Reading a nanobody interface with a NIPSNAP domain protein

The starting design is a nanobody of 116 residues, modelled against a NIPSNAP domain-containing protein from Actinomycetes.

Target sequence: MRIYQLRVYTLSTAEALERYRSIHYPRHLTSFPIFGIGVHGLWTDSSEAPRLYALLSFPADSDPAAVTDRYLASPELHADMEGFDTTAILEVTATRLTPAPGSPLV

Starting design: EVQLVESGGGLVQPGRSLTLSCAASGFFVSLFITGWYRQAPGKQRELVAAIRNDRTNYADSVKGRFTISRDNAKNSIYLQMNSLRPEDTALYYCAAKFPWQKEPYWGQGTQVTVSS

Co-folded model of the target and the binder:
């Protein structure tokens, strides 16, 4: 059973959010699977706060923090974030989610 | 394996200069917020200097005397310490953090002792 995580990224500005959402996060769609990370959805909200929501999954019986650390140590991170000021990412929260009965994602 | 290895510490007289180096491996320093912290005996670890995307930040106690720099080609961070004072005596640590991390990567520290 895969481990699900809702990550919420808070960006410094609407411009930084647009760059992250439209340029850099799509690169993760290619690189994250190399590490066993699934991306199941990517959303913004209608509030004025510049936030990006990503529903991720990690391999069964894995430690998502350890998997993330392997990605952070990789050349894939460098390629994904090329041209982006990473200090524009102010906060990242992660909430573990368990599929409910009848969930289309299990 | 991620590693941060500090070097360049030692015993120096007040008013002299010292350069600390931090060699990083297993990640690219250019993508991380990197910096130097110090801890004197009986005190809490405090930020000395940080560098992020060519912007720098310094503790008030070291402004004008210390300069942080980064060499992305050598994957290394430096702290130039001028006009050293006895109160600069501490164990100096290199640190690196990506915004997604809960805790930074830390080095083991290099001792700086400023005394006559």
């Amino acid at each position: 059973m895969r481990i699900y995580q809702l990550r919420v990224y808070t960006l410094s500005t609407a411009e930084a959010l647009e760059r992250y959402r439209s340029i850099h996060y799509p690169r993760h769609l290619t690189s994250f699977p190399i590490f066993g990370i699934g991306v199941h959805g990517l959303w913004t909200d209608s509030s004025e706060a510049p936030r990006l929501y990503a529903l991720l999954s990690f391999p069964a019986d894995s430690d998502p923090a350890a998997v993330t650390d392997r990605y952070l140590a990789s050349p894939e991170l460098h390629a994904d974030m090329e041209g982006f000021d990473t200090t524009a990412i102010l906060e990242v929260t992660a909430t573990r989610l368990t599929p409910a009965p009848g969930s289309p994602l299990v | 394996e991620v590693q941060l290895v500090e070097s360049g510490g030692g015993l120096v007289q007040p008013g002299r200069s010292l350069t600390l180096s931090c060699a990083a491996s297993g990640f690219f320093v250019s993508l991380f917020i990197t910096g130097w912290y110090r801890q004197a005996p009986g005190k809490q670890r405090e930020l000395v200097a940080a560098i992020r995307n060519d912007r720098t930040n310094y503790a008030d106690s070291v402004k004008g005397r210390f300069t942080i720099s980064r060499d992305n080609a050598k994957n290394s961070i430096y702290l130039q310490m001028n006009s050293l004072r006895p109160e600069d005596t501490a164990l100096y640590y290199c640190a690196a953090k990506f915004p997604w991390q809960k805790e930074p990567y830390w080095g083991q520290g290099t001792q700086v002792t400023v005394s006559s």

Numbering runs sequentially along each chain, with no antibody scheme. In the binder's CDR1 loop, Phe28 rests on target Pro75, Leu31 meets target Leu77 and His78 and makes a backbone hydrogen bond to Thr86, and Ile33 lies against target Thr87. In CDR2, Arg52 also touches target Thr87, while Asn53 and Arg55 hold target Asp85 by a hydrogen bond and a salt bridge. CDR3 supplies a largely nonpolar face, Phe98 through Gln101, with Trp100 lying among target Tyr9, His28, Phe32, Tyr71, Leu72 and Val92.

Every structure and every effect on binding here is a computer prediction, with nothing measured. Each design makes substitutions in the current lead, the best binder so far.

1. Does changing phenylalanine 98 to leucine leave less affinity than the starting design has? Yes, far less is predicted. The binder's ring lies against target Leu72, Leu77 and Thr86, and with leucine there is no reliable placement of the nanobody. Leucine is still hydrophobic, so the size and flat shape of the ring probably matter. The starting design stays the current lead.

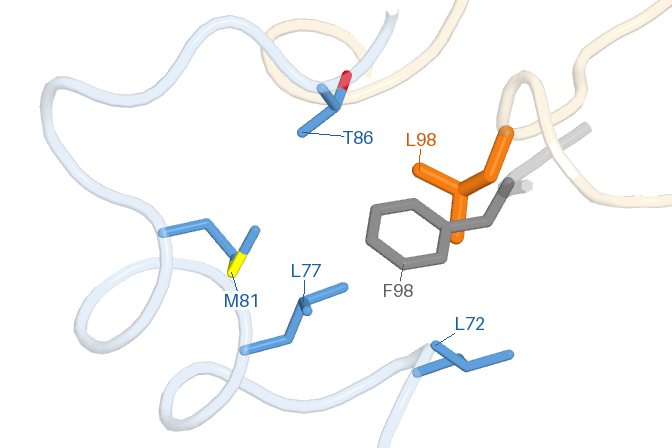
Phenylalanine 98 to leucine, with the old side chain in gray, the new one in orange, and target Leu72, Leu77, Met81 and Thr86 in blue. Each close-up shows one of several predicted models, with close polar atoms joined by dashes; a bond that most other predictions lack is treated as absent in the text.

2. What is the verdict on arginine 52 to tyrosine with glutamine 101 to valine? Highly detrimental to predicted binding, and the pair is dropped. The arginine touches target Thr87 and the glutamine target Leu72, but the altered complex is too uncertain to read. A rigid ring or a short branched side chain may fit poorly where a flexible one sat; either could be responsible.

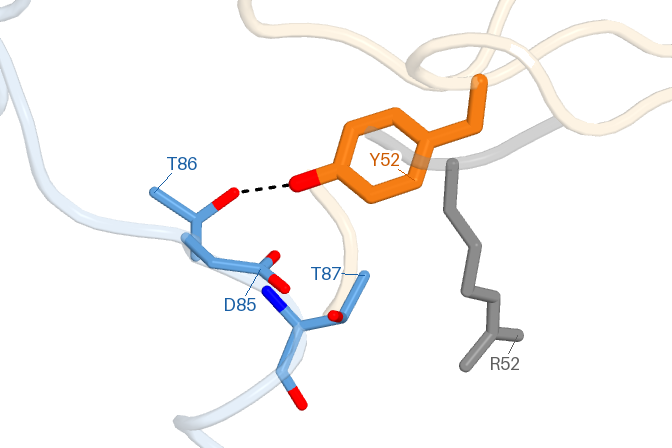
Arginine 52 to tyrosine, beside target Asp85, Thr86 and Thr87.

3. Would phenylalanine 27 to tyrosine with serine 30 to aspartate make a stronger or a weaker candidate? Stronger, the prediction suggests. Serine only grazes target His78, whereas aspartate rests against it and forms a hydrogen bond, a natural pairing of carboxylate and histidine. Tyrosine, like the phenylalanine, just brushes target Leu72. The nanobody also shifts, bringing its Leu31 onto target Met81 and its Arg52 into a salt bridge with target Asp85, while its Phe98 leaves target Leu72 and Leu77. The new hydrogen bond is a plausible contributor, though credit belongs to the pair. This becomes the current lead.

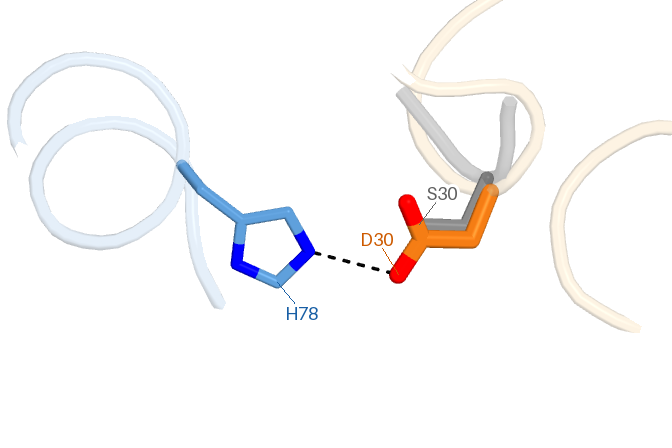
Serine 30 to aspartate, beside target His78.

4. Would you expect proline 99 to glycine to destabilise the complex? Yes, severe destabilisation is predicted. In the current lead, the proline contacts target Ile89, Glu91 and Val92, and shares a backbone hydrogen bond with Val92. The glycine design finds no dependable position. Glycine removes packing surface and frees the backbone, and either effect could unsettle CDR3. Proline stays.

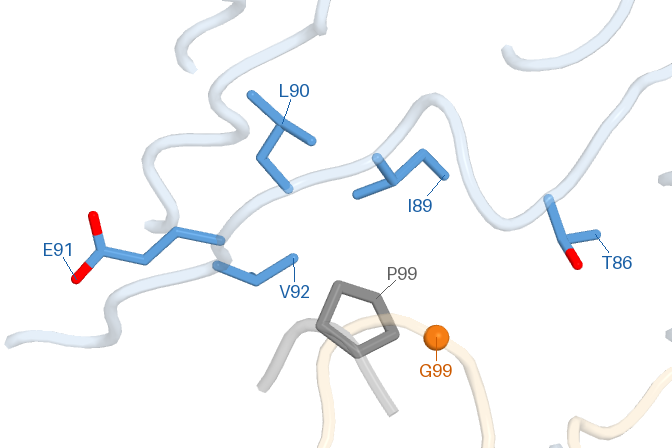
Proline 99 to glycine, with target Thr86 and Ile89 through Val92.

5. Would a design changing arginine 52 to glycine outcompete the current lead? Yes, as modelled it plausibly would, and it takes over. Arginine makes a salt bridge with target Asp85 and a hydrogen bond to Thr87; glycine keeps no lasting contact. The binder's Arg55, however, now bonds to target Thr87. Removing a long side chain may relieve crowding, or repulsion between the nearby arginines, by enough to outweigh an attractive-looking salt bridge.

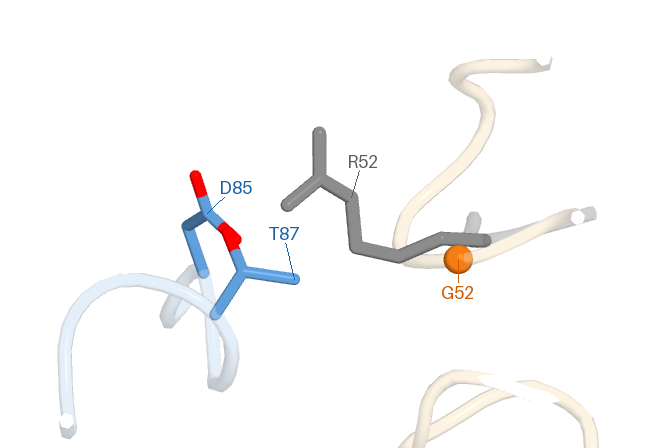
Arginine 52 to glycine, near target Asp85 and Thr87.

6. After phenylalanine 32 to alanine and asparagine 53 to glycine, does binding go down? Yes, computed binding falls steeply, so neither is kept. The ring's packing against target Thr86 and the asparagine's hydrogen bond to target Asp85 both dwindle to glancing contacts. Other contacts rearrange, with binder Pro99 leaving target Ile89 and Glu91. Trimming two loops together probably costs too much support, but their shares cannot be separated.

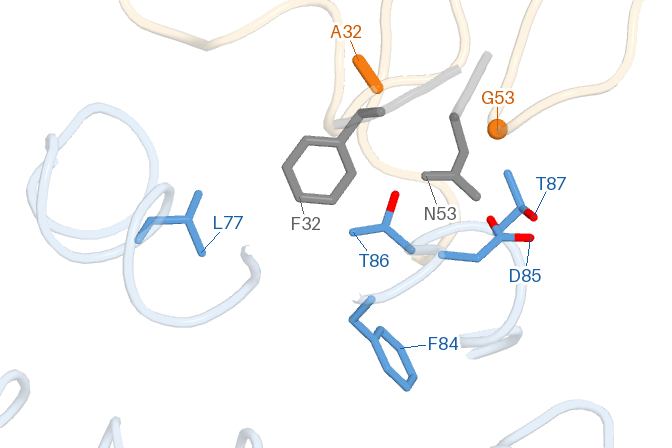
Asparagine 53 to glycine and phenylalanine 32 to alanine, with target Leu77 and Phe84 through Thr87.

7. Does a design with phenylalanine 32 to serine and isoleucine 33 to valine retain less affinity than the current lead? Yes, much less is expected. The original residues lie against target Thr86 and Thr87 respectively, and their replacements yield no trustworthy arrangement. Both substitutions remove nonpolar bulk, which may be needed to cover the target or to shape CDR1. The current lead stands.

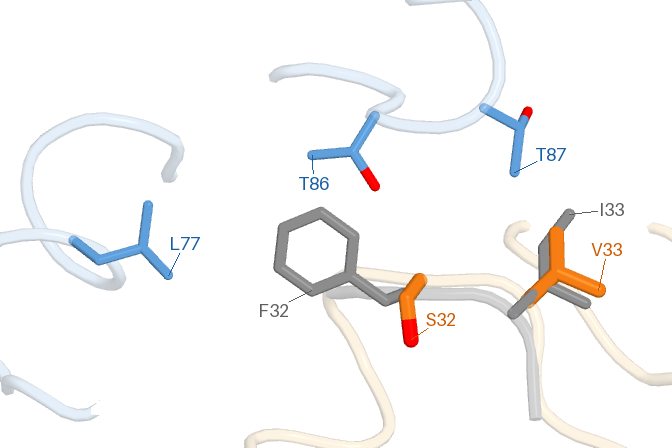
Phenylalanine 32 to serine and isoleucine 33 to valine, near target Leu77, Thr86 and Thr87.

8. How would you judge aspartate 30 to serine with proline 99 to phenylalanine? Strongly detrimental, by prediction. The design gives up the carboxylate that bonds to target His78 and the proline lying along target Ile89, Glu91 and Val92, and its new contacts cannot be assigned. A large ring may crowd the target's strand, although the loss of aspartate could also contribute. Both are set aside.

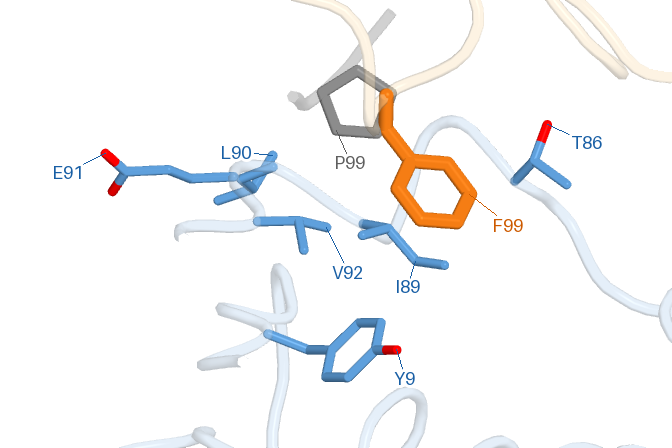
Proline 99 to phenylalanine, with target Tyr9, Thr86 and Ile89 through Val92.

9. Is the candidate stronger or weaker with glycine 26 to valine and phenylalanine 28 to glutamine? Stronger, it seems from the modelling. Valine settles on target Ala73, which glycine hardly reaches. Glutamine trades the ring's spread over target Ala73, Ser74 and His78 for packing and a hydrogen bond at His78. As the nanobody shifts, its Tyr27 pairs backbone to backbone with target Ala73, while its Asp30 loses the bond to target His78. A closer fit around target Ala73 may explain the gain. Both substitutions carry forward.

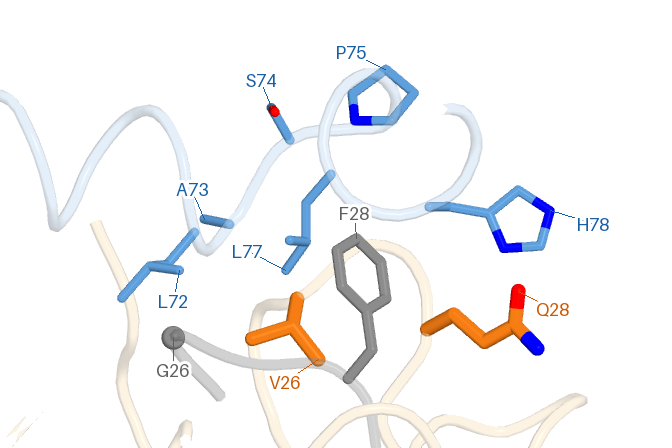
Phenylalanine 28 to glutamine and glycine 26 to valine, with target Leu72 through Pro75, Leu77 and His78.

10. Should isoleucine 33 to threonine with proline 99 to threonine destabilise the complex? Yes, the computed complex is likely far less stable. Isoleucine contacts target Thr87, and proline now sits against target Thr86 and Ile89; with the substitutions, no convincing placement emerges. Added polarity in CDR1 or a branched side chain in CDR3 could be the cause. Neither is retained.

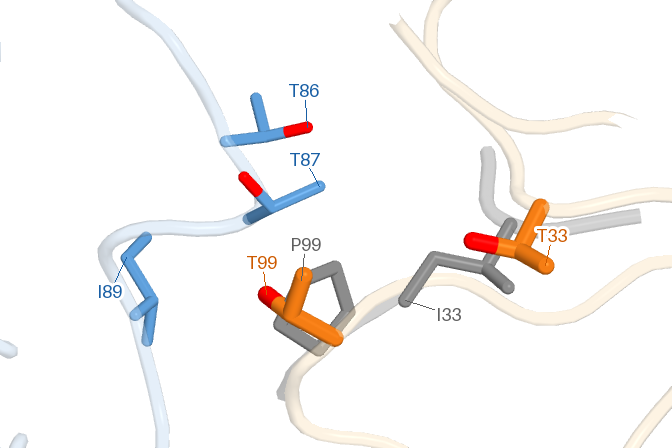
Proline 99 to threonine and isoleucine 33 to threonine, beside target Thr86, Thr87 and Ile89.

11. Could tyrosine 27 to arginine with phenylalanine 98 to isoleucine outcompete the current lead? No, this design is predicted to lose badly, and it is discarded. The tyrosine spans target Ser74, Pro75 and His78, and the phenylalanine covers target Leu72, Leu77 and Thr86. Without these rings the binding position is unresolved. The result echoes leucine at binder position 98, although here arginine may share the blame.

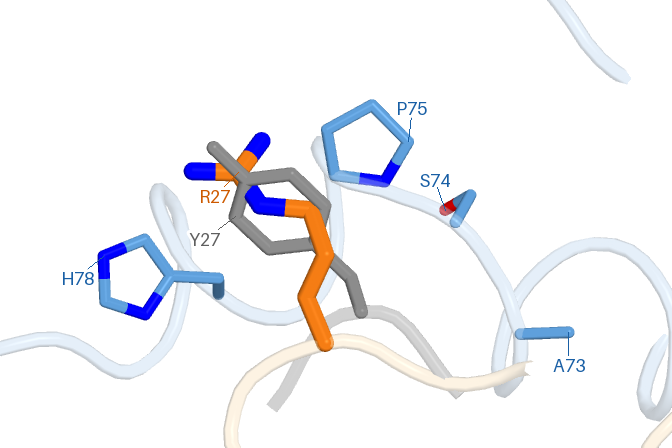
Tyrosine 27 to arginine, with target Ala73, Ser74, Pro75 and His78.

12. Does binding drop after tyrosine 27 to histidine and glycine 52 to histidine? Yes, predicted binding drops sharply, leaving the current lead in place. Tyrosine lies over target Ser74, Pro75 and His78, while glycine skims target Thr87. The new complex is too doubtful to describe. Histidine may offer too little nonpolar surface at the first site, or restore unwelcome bulk at the second.

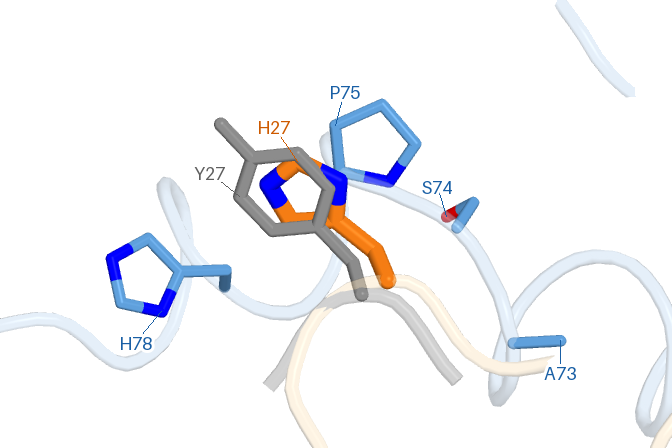
Tyrosine 27 to histidine, near target Ala73, Ser74, Pro75 and His78.

13. Is less affinity retained with valine 26 to phenylalanine and arginine 55 to tyrosine? Yes, the prediction is for less. Phenylalanine touches target Ala73 just as valine does, gaining no new partner. Tyrosine loses the arginine's hydrogen bond to target Thr87, and binder Asp54 ends up near target Asp85. Removing a positive charge as two negative ones approach is a plausible cost. The pair is rejected.

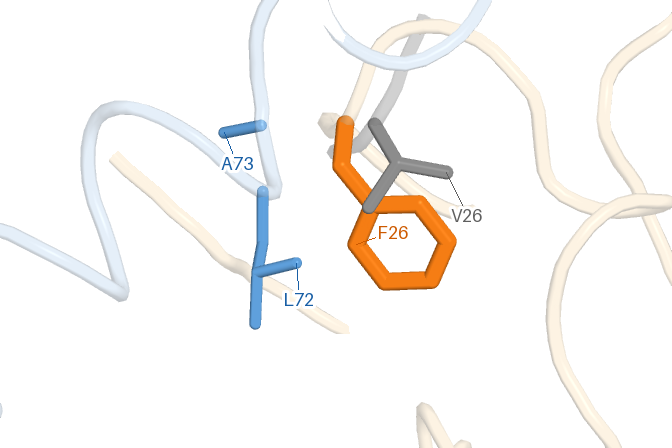
Valine 26 to phenylalanine, beside target Leu72 and Ala73.

14. And the verdict on valine 26 to glycine with phenylalanine 32 to leucine? Beneficial, as computed. The local contacts do not explain it: glycine scarcely reaches target Ala73, and leucine gives up the ring's contacts, now with target Leu72 and Leu77. But the nanobody moves. Its Tyr27 exchanges the backbone bond with target Ala73 for a hydrogen bond to Asp69 and packing against Leu72, and its Glu1 gains a backbone hydrogen bond to target Asp69. The smaller residues may together permit better seating. This is the new current lead.

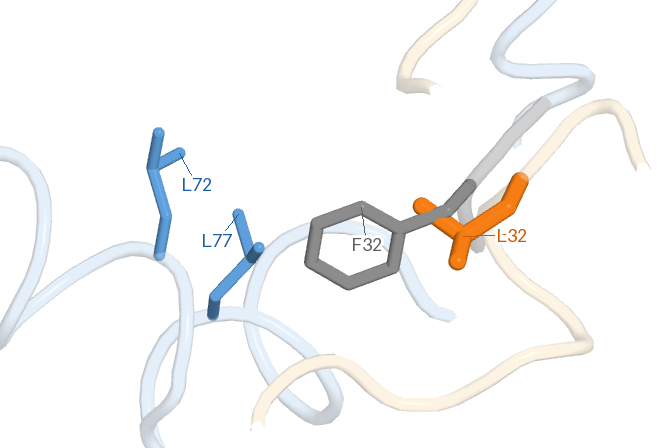
Phenylalanine 32 to leucine, with target Leu72 and Leu77.

15. Would glutamine 28 to phenylalanine with glycine 52 to alanine give a stronger or a weaker candidate? Stronger, according to the prediction, and both are adopted. Glutamine by now contacts only target His78, whereas the ring also covers Ser74 and Pro75, and aromatic faces generally suit proline and histidine. Alanine, like glycine, merely brushes target Thr87, which binder Ile33 ceases to contact. The broader packing is a likely reason, though neither substitution is tested alone.

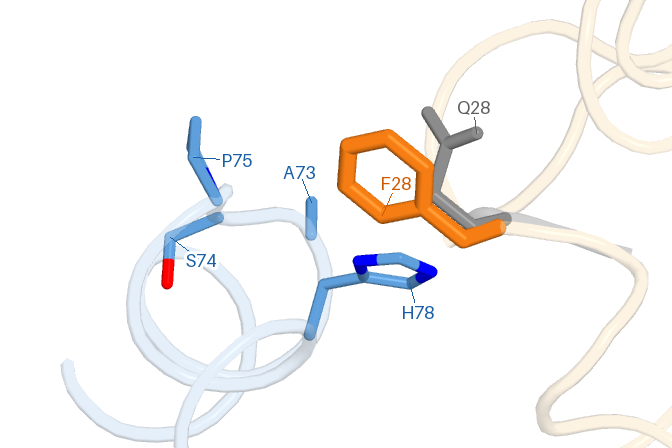
Glutamine 28 to phenylalanine, with target Ala73, Ser74, Pro75 and His78.

16. Would you expect tyrosine 27 to phenylalanine with aspartate 54 to serine to destabilise the complex? Yes, modelled stability declines, and the current lead holds. Without its hydroxyl, the ring loses the bond to target Asp69 and its seat on Leu72 and Ala73. Binder Glu1 also lets go of target Asp69. Neither residue at binder position 54 makes a lasting contact, so suspicion falls mainly on the missing hydroxyl.

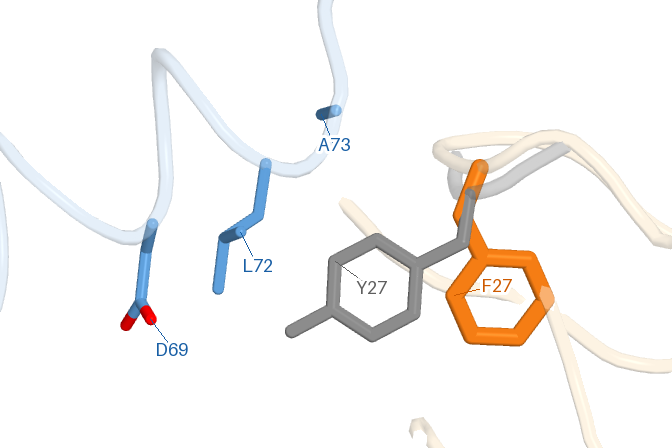
Tyrosine 27 to phenylalanine, beside target Asp69, Leu72 and Ala73.

17. Would asparagine 53 to alanine with proline 99 to serine outcompete the current lead? Plausibly not; the predictions look evenly matched, so the current lead is kept. Alanine forfeits the hydrogen bond to target Asp85. Where proline rests on target Thr86 and Thr87, serine keeps the Thr87 contact and bonds to the backbone of target Thr86 and Ile89. Binder Ile33 also regains target Thr87. Gains may offset losses, or both substitutions may be mild.

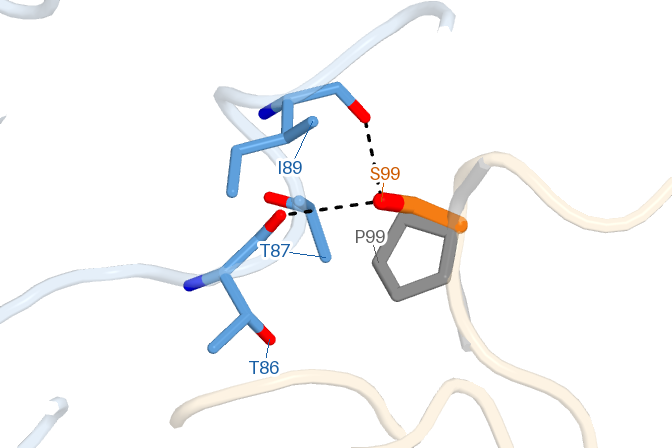
Proline 99 to serine, with target Thr86, Thr87 and Ile89.

The best overall is design 15, predicted to bind far better than the start. Its net substitutions are phenylalanine 27 to tyrosine, serine 30 to aspartate, phenylalanine 32 to leucine and arginine 52 to alanine, and its interface is modelled with confidence.

Final design: EVQLVESGGGLVQPGRSLTLSCAASGYFVDLLITGWYRQAPGKQRELVAAIANDRTNYADSVKGRFTISRDNAKNSIYLQMNSLRPEDTALYYCAAKFPWQKEPYWGQGTQVTVSS

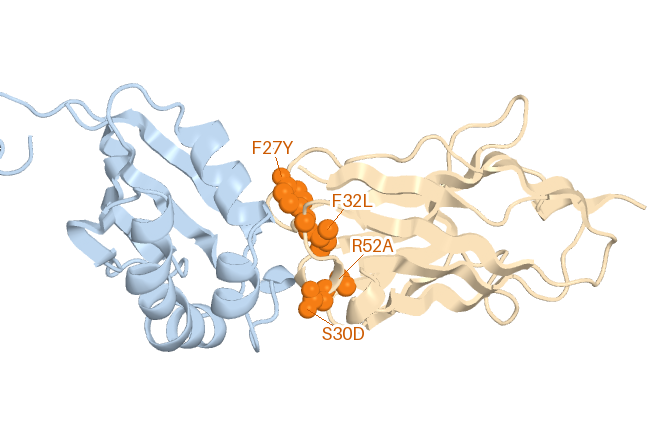
The whole final complex, with the target in pale blue, the binder in pale orange and the side chains that differ from the start as orange spheres.

What, then, does this target want? Along its stretch from Asp69 to His78, the predictions favor aromatic packing edged with hydrogen bonds. Binder Tyr27 offers a hydroxyl to target Asp69, Phe28 covers target Pro75 and His78, Asp30 bonds to that histidine, and Phe98 lies on target Leu72 and Leu77. Around target Asp85 and Thr87, they favor a small residue at binder position 52 and, less certainly, a positive hydrogen-bond donor at 55. Binder position 99 suits proline, with serine tolerated alongside alanine at 53. Binder Leu31 meets target Leu77, His78 and Thr86, and Trp100 meets target Ile89, Glu91 and Val92, though neither is tested by substitution.

The clearest predicted penalties come from leucine at binder position 98 and glycine at 99. Paired substitutions also caution against rings at 52, very small residues at 32, shrinking Ile33 and replacing Tyr27. Since binder Leu32 and Ala52 hardly touch the target, their role may be to let the surrounding loops sit well.